# Reworking a minibinder against ribosomal protein uS8

An arginine sits on a loop of the bacterial small ribosomal subunit protein uS8, offering a positive tip for pairing with acids and a long stem for packing. Beside it runs a sheet of strands, and a 65-residue minibinder is modelled across both.

The target sequence: MYTDPIADYLTRIRNANSAGHRVVEIPSSNLKKDMTKILFDQGYILSYKFEDNSVQGTIKIALKYDKLTKEPVIKRLKRVSTPGLRKYVGKDELPRVLNGLGIAIVSTSHGVMTSKQAKLESVGGEVLCYVY

The starting binder: QNYRYRNYSKEELEEMKEVLKRYAERKGDEHAKNLYREMLEAVKKGKKLDIYFYYPVYRDLKEEE

Here is the predicted structure of the unmutated complex.
């Protein structure tokens, strides 16, 4: 039905955040695991776990909320490159999200990383999503 | 991730379990109930809990109380 697994990943997180859930479960893939590590390293999620409980496996994400307002730490998840319209950028075209207040996740020949990290490594790639 | 599994005292595990129980009762949805059931199963079977994942959740929930 859905032919964009990354859009599905982002939607599951977005929906769980809106519902105030503490944990969301997502079917695993190597790309999704790499994206999850970035969300954790960048401070958008509280923790994560990869479970080998099936052939595909499961990603569990502990969602992060502001202690005072109880609002999700993740304010927006925007899918950028899609199967219907891919978006590739060179190293000199790497995006800045909200003037540095968010991140862009980019798939590069050096691996999946933030746009900031891609600039440091002087590589371009496919812009998967924005997070802010 | 290297410290994912370790033993916690019986008192600590029961505290975490009771916090998750109260959260599940307060929230009432299947996601909250599943979180409590996972903790209950781990305590019942004597399995080491994935503390890297569950302790931050417990801490945040306890602070809300």
């Amino acid at each position: 039905m859905y032919t964009d697994p990354i859009a599905d990943y982002l939607t599951r997180i977005r929906n769980a955040n809106s519902a105030g859930h503490r944990v969301v479960e997502i079917p695993s893939s190597n790309l999704k695991k790499d994206m999850t590590k970035i969300l954790f390293d960048q401070g958008y999620i509280l923790s994560y776990k990869f479970e080998d409980n099936s052939v595909q496996g499961t990603i569990k994400i502990a969602l992060k909320y502001d202690k005072l307002t109880k609002e999700p730490v993740i304010k927006r998840l925007k899918r950028v490159s899609t199967p219907g319209l891919r978006k590739y950028v060179g190293k000199d075209e790497l995006p800045r999200v909200l003037n540095g207040l968010g991140i862009a996740i980019v798939s590069t020949s050096h691996g999946v990383m933030t746009s900031k990290q891609a600039k440091l490594e002087s590589v371009g790639g496919e812009v998967l999503c924005y997070v802010y | 991730q290297n410290y994912r599994y370790r033993n916690y005292s019986k008192e600590e595990l029961e505290e975490m379990k009771e916090v998750l129980k109260r959260y599940a009762e307060r929230k009432g949805d299947e996601h909250a109930k599943n979180l409590y059931r996972e903790m209950l199963e781990a305590v019942k079977k004597g399995k080491k809990l994935d503390i890297y994942f569950y302790y931050p959740v417990y801490r945040d929930l306890k602070e809300e109380e």

Nothing here was tested at the bench: the structures and all effects on binding are computed. Each variant is built on the current lead, at first the starting binder, and compared with it. Changes always refer to binder residues.

## R4N and E64R

Problem: Loop residue R4 hydrogen-bonds to the backbone of target Y48, and E64 in helix 3 forms a salt bridge with that arginine, target R22. What do R4N and E64R do?

Solution: The modelled interaction gets much weaker, with no reliable pose. Asparagine may be too short, and the charge reversal may repel target R22.

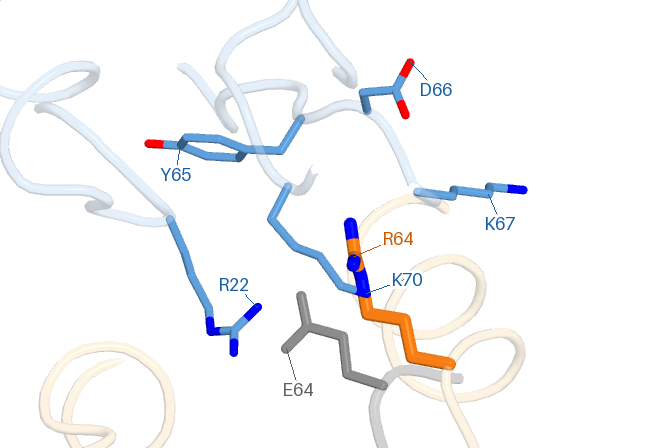
E64R near target R22, K67 and K70, with the old side chain gray, the new one orange and target residues blue. Here and below, any dashes link polar atoms that lie close in one sampled model; the text counts only contacts that most of the models share.

## H31Y, M39F and R59L

Problem: In helix 2, H31 packs against target H21. Neither M39 in that helix nor R59 in helix 3 has a steady target contact. How do H31Y, M39F and R59L fare?

Solution: The modelled interaction becomes far stronger, making this the current lead. Y31 keeps the packing and adds a hydrogen bond to the backbone of target V23. F39 and L59 make no steady contact, and binder D50 stops packing on target K49. This variant alone cannot say which change helps.

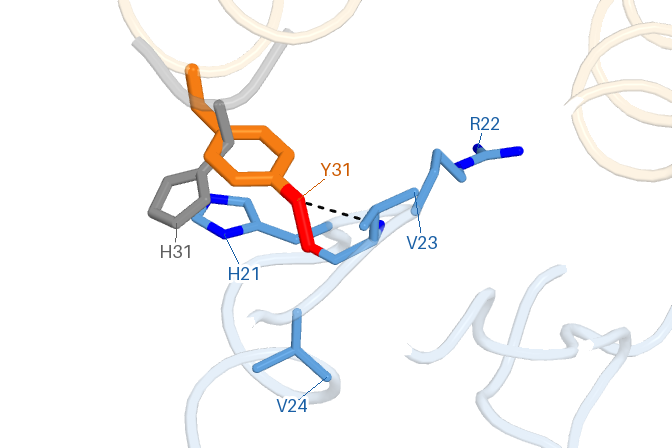
H31Y beside target H21, R22 and V23.

## Y31A, F53I and L61F

Problem: Y31 contacts target H21 and V23, and L61 grazes target R22. F53 in helix 3 nestles among target V23, S47, Y48, K49, K60, I61 and A62, its backbone hydrogen-bonded to S47. What follows from Y31A, F53I and L61F?

Solution: Predicted binding weakens sharply, and no dependable pose emerges. Losing two aromatic rings probably costs packing that F61 cannot replace.

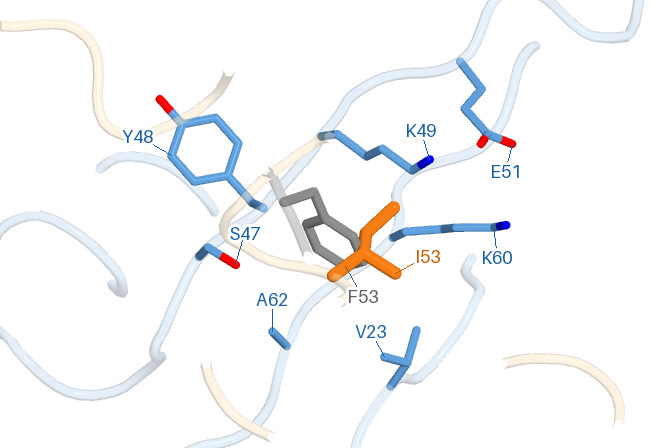
F53I overlaid on the earlier pose, near target V23, Y48 and A62.

## D50W, P56I and L61Y

Problem: Along helix 3, D50 pairs with target K49 near the like-charged E51, P56 rests on target L46, and L61 brushes target R22. What about D50W, P56I and L61Y?

Solution: The modelled interaction is far weaker, and the binder's placement is uncertain. Tryptophan cannot keep the salt bridge, and three larger side chains may crowd the helix.

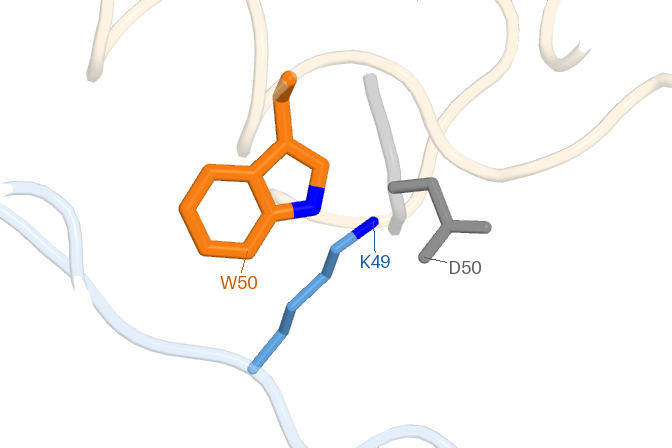
D50W overlaid on the earlier pose, beside target K49.

## F53R and E64S

Problem: F53 lies against the target's strands, while E64 pairs with target R22. How does the binder take F53R and E64S?

Solution: The model finds a much weaker interaction and no convincing pose. Arginine would bring positive charge between target K49 and K60, and serine cannot form a salt bridge. Either could contribute.

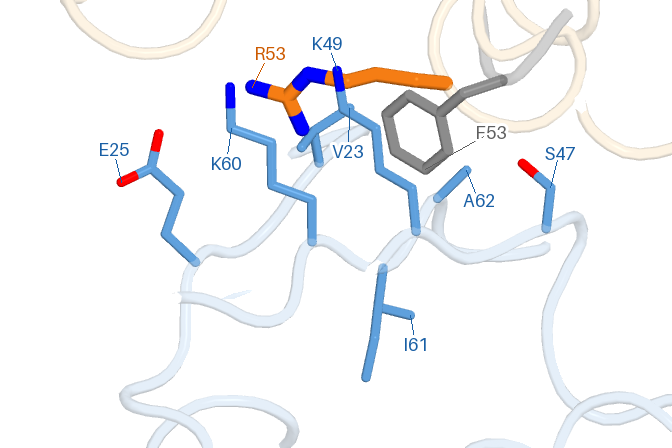
F53R overlaid on the earlier pose, near target V23, K49 and K60.

## F53W, Y54E and V57S

Problem: Beside the closely packed F53, Y54 skims target K49 and K60, and V57 lightly touches target R22, V23, L46 and A62. What comes of F53W, Y54E and V57S?

Solution: Predicted binding falls steeply, leaving no trustworthy pose. The larger ring may fit poorly, while the other changes strip nonpolar surface from helix 3.

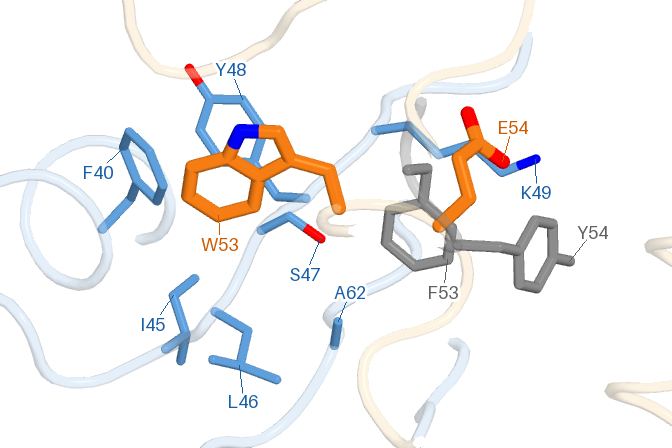
F53W and Y54E overlaid on the earlier pose, near target L46, Y48 and K49.

## Y31K, E38R and F53L

Problem: Y31 meets target H21 and V23, and F53 covers the strands. E38 in helix 2 pairs with target K60, close to the acidic target E25. Where do Y31K, E38R and F53L lead?

Solution: They give a far weaker modelled interaction, with no settled pose. Plausibly, two new positive charges suit this basic surface poorly, and leucine covers less than phenylalanine.

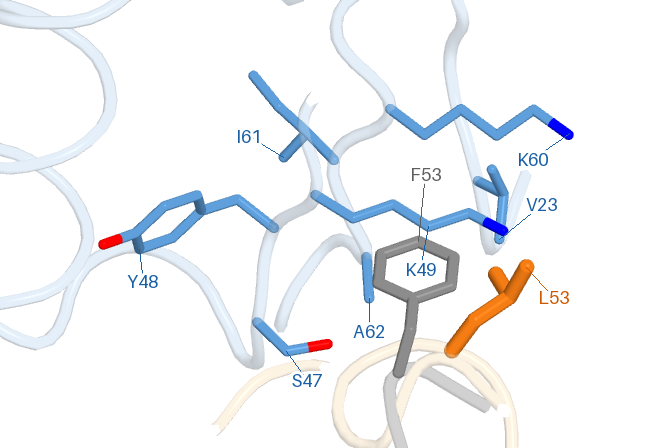
F53L overlaid on the earlier pose, near target V23, K60 and A62.

## Y23D, D50Y and F53K

Problem: Y23 in helix 1 grazes target G20 and R22, D50 pairs with target K49, and F53 packs on the strands. What happens with Y23D, D50Y and F53K?

Solution: The modelled interaction weakens greatly, and the pose is unresolved. Removing an acid and adding a lysine near target K49 probably turns attraction into repulsion.

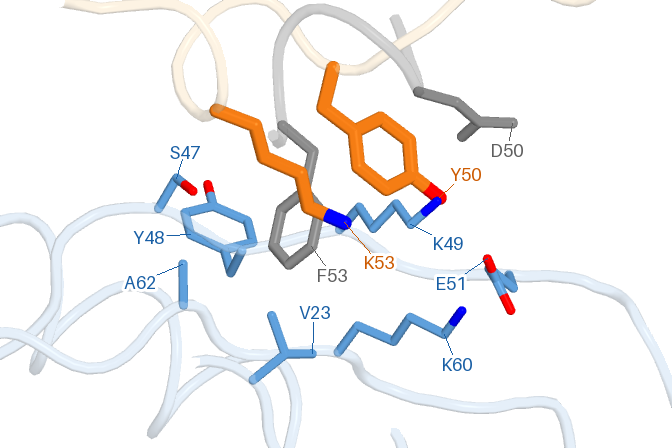
F53K and D50Y overlaid on the earlier pose, near target K49, E51 and K60.

## L35I and E38G

Problem: In helix 2, L35 packs on target V23, and E38 sits between target K60 and E25. What is the effect of L35I and E38G?

Solution: Predicted binding is essentially unchanged, so the current lead stays. I35 touches both target R22 and V23, G38 has no steady contact, and Y31 loses its hydrogen bond. The E38 salt bridge may be worth little with a like charge so close, or the new packing may compensate.

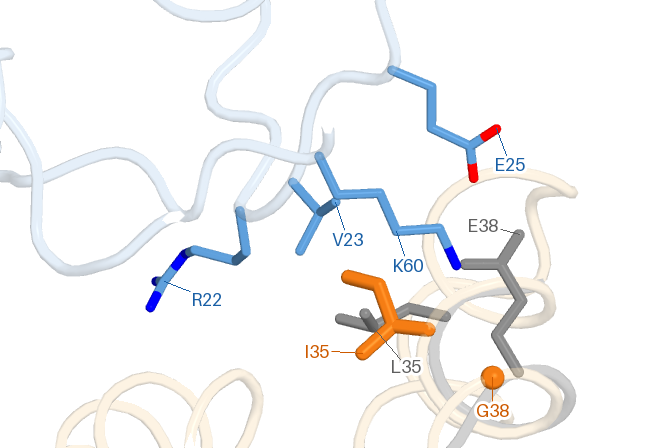
L35I and E38G near target R22, V23, E25 and K60.

## Y23W and E64R

Problem: Y23 only skims target G20 and R22, whereas E64 forms a salt bridge with the latter. How do Y23W and E64R play out?

Solution: The modelled interaction ends up much weaker. W23 packs on target R22, and binder D60 pairs with that arginine. R64 hydrogen-bonds to the backbone of target Y65 and D66 but lies near the positive R22 and K70. Repulsion there, plus lost packing between P56 and target L46, may outweigh the gains.

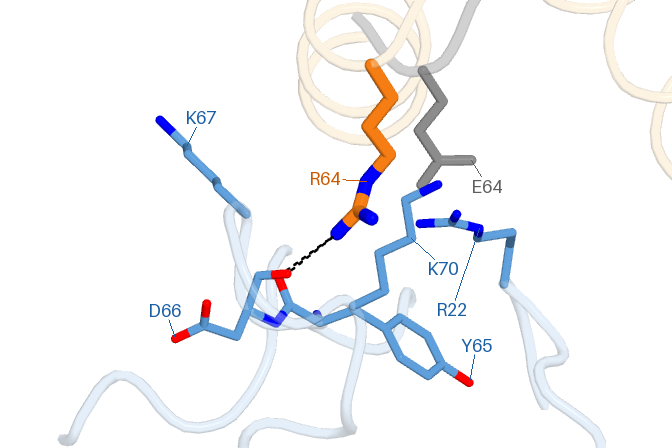
E64R among target R22, Y65, D66 and K70.

## Y31H and L59R

Problem: Y31 packs on target H21 and hydrogen-bonds to the backbone of target V23, while L59 has no steady contact. What if Y31H and L59R restore the starting residues?

Solution: The modelled interaction gets stronger, and this becomes the current lead. H31 keeps the packing without the hydrogen bond, R59 makes no steady contact, and L35 shifts from target V23 to R22.

Only M39F now differs from the start, so it accounts for the predicted gain. The contacts do not explain why, though F39 might steady the binder's own fold.

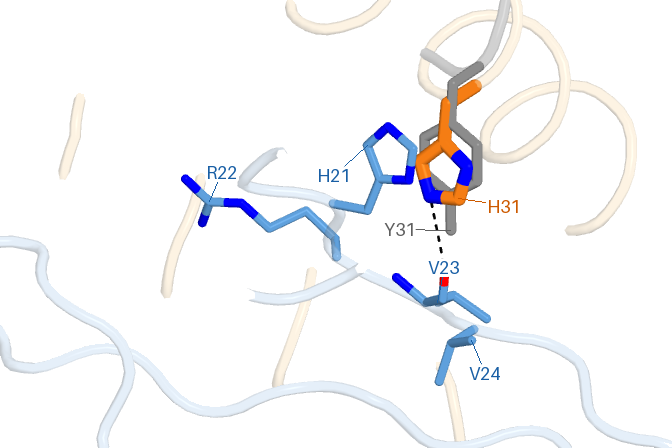
Y31H beside target H21, R22 and V23.

## R4M, L35R and E63V

Problem: R4 now brushes target F40, L35 packs on target R22, and E63 in helix 3 pairs with target K67. What do R4M, L35R and E63V bring?

Solution: Predicted binding is far weaker. R35 packs on target V23 and forms a salt bridge with target E25, but M4 and V63 make no steady contact. The new charge pair apparently cannot cover the losses.

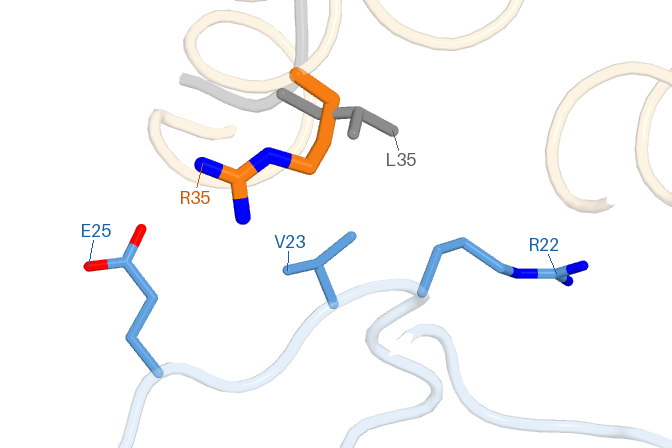
L35R near target R22, V23 and E25.

## E38P and E63N

Problem: E38 and E63 form salt bridges with target K60 and K67, respectively. How does the design respond to E38P and E63N?

Solution: The modelled interaction gets weaker. P38 only grazes target K60, N63 has no steady contact, and L35 leaves target R22, although Y54 gains a hydrogen bond to target K60. Since E38G was tolerated alongside L35I, proline straining helix 2 or the loss of E63's charge seems the likelier cause.

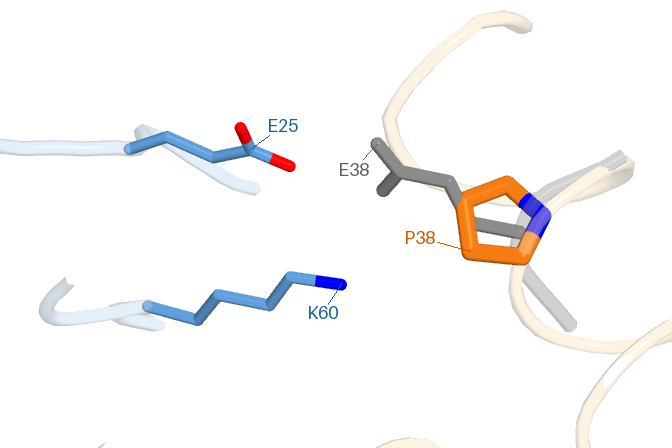
E38P near target E25 and K60.

## F53L and D60E

Problem: F53 sits against the strands, and D60 in helix 3 lightly touches target R22 and L46. What results from F53L and D60E?

Solution: The modelled interaction becomes much weaker, with no credible pose. D60E keeps its charge at a marginal contact, so suspicion falls on leucine, which lacks phenylalanine's broad, flat face.

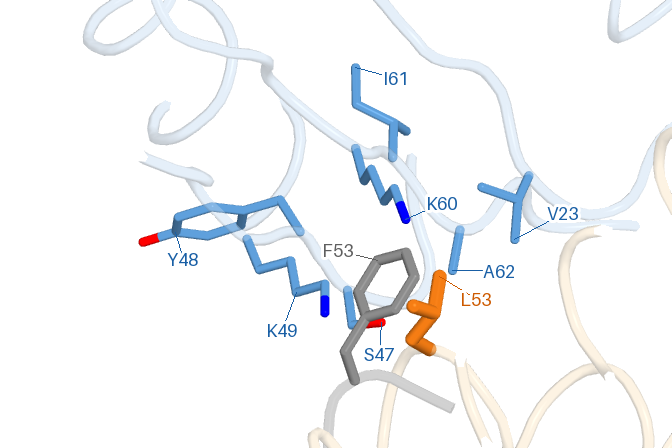
F53L overlaid on the earlier pose, near target S47, Y48 and K49.

## Y23D, F53W and E63Q

Problem: Y23 packs on target R22, F53 packs on the strands and hydrogen-bonds to target S47, and E63 pairs with target K67. How do Y23D, F53W and E63Q compare?

Solution: Predicted binding drops a long way. D23 pairs with target R22, and W53 touches the same residues as phenylalanine but loses the backbone hydrogen bond. Q63 merely brushes target K67, and D50 loses its salt bridge. The larger ring may displace helix 3, despite new contacts from binder R4 and D29.

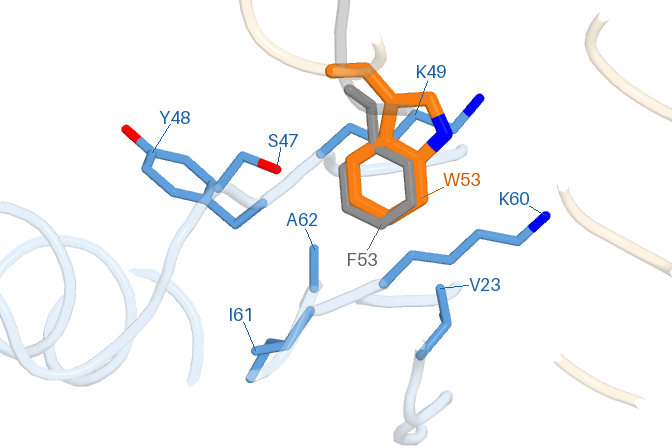
F53W against target V23, S47, K49 and A62.

## N34D, P56A and L61I

Problem: N34 in helix 2 grazes target E25, P56 rests on target L46, and L61 packs on target R22. What do N34D, P56A and L61I yield?

Solution: A weaker modelled interaction. A56 and I61 keep their partners, and D34 has no steady contact. Binder Y23, Y54 and D60 gain contacts, but F53 loses its hydrogen bond and V57 its packing on target R22. Proline may help shape the backbone here.

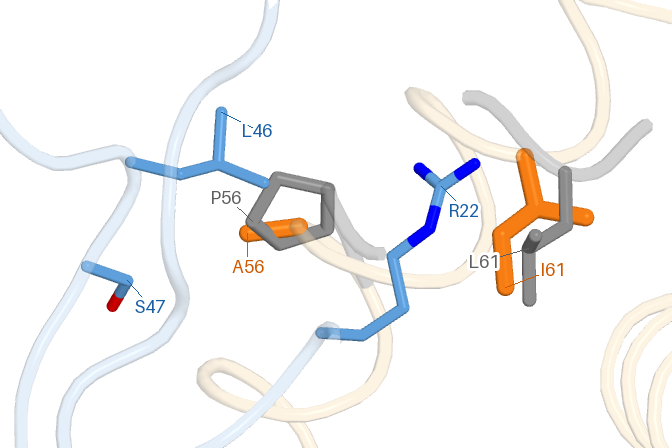
P56A and L61I near target R22, L46 and S47.

## N34D, P56Q and E64D

Problem: N34 skims target E25, P56 packs on target L46, and E64 pairs with target R22. What happens under N34D, P56Q and E64D?

Solution: The modelled interaction weakens substantially. D34 makes no steady contact, Q56 packs on target L46 and S47, and D64 pairs with target R22 and K70. However, F53 again loses its hydrogen bond, and L35 and V57 come off target R22. Extra charge pairing seemingly cannot offset the disturbed fit.

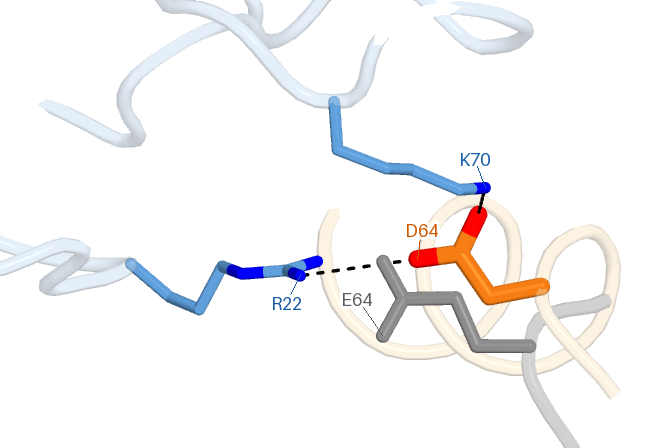
E64D near target R22 and K70.

## Y54E and E64I

Problem: Y54 lightly touches target K49 and K60, and E64 forms its salt bridge with target R22. How do Y54E and E64I turn out?

Solution: Predicted binding is much weaker, and the model cannot place the binder reliably. Isoleucine gives up the salt bridge, and an acid near the lysines apparently cannot compensate. Losing the tyrosine ring may also matter.

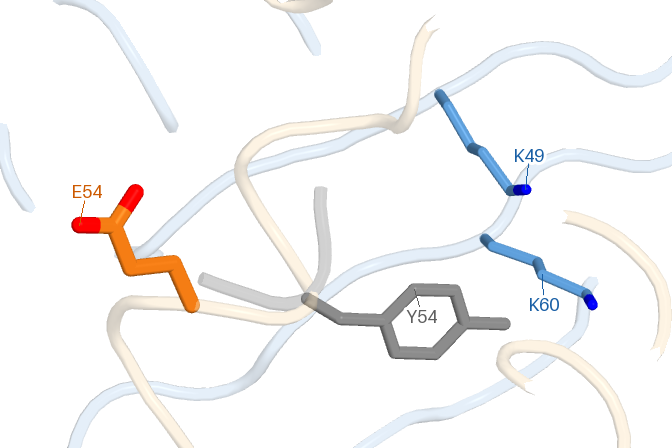
Y54E overlaid on the earlier pose, near target K49 and K60.

## What this target wants

The best design is the starting binder plus M39F, with a confidently modelled interface and far stronger predicted binding.

Its sequence: QNYRYRNYSKEELEEMKEVLKRYAERKGDEHAKNLYREFLEAVKKGKKLDIYFYYPVYRDLKEEE

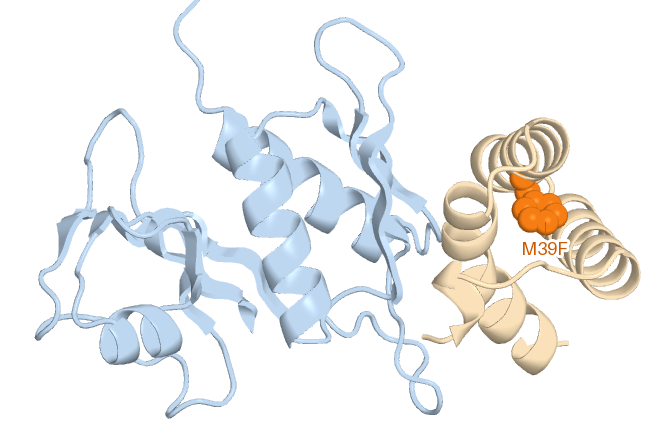
The final complex, with the target pale blue, the binder pale orange and the changed side chain as orange spheres.

The predictions favor phenylalanine at binder position 53, lying on the target's strands with its backbone hydrogen-bonded to S47, and proline at 56 against target L46. Every variant replacing either fares worse, though always with other changes present.

Around target R22, they favor packing from Y23, L35, V57 and L61, and a salt bridge from E64. Binder H31 rests on target H21, while D50 and E63 supply acids for target K49 and K67. E38 appears more negotiable. Phenylalanine is preferred over methionine at 39, despite making no steady target contact.

The models argue against placing positive charge near the target's arginine and lysines, putting proline at 38, or trading the fit of helix 3 for extra polar contacts.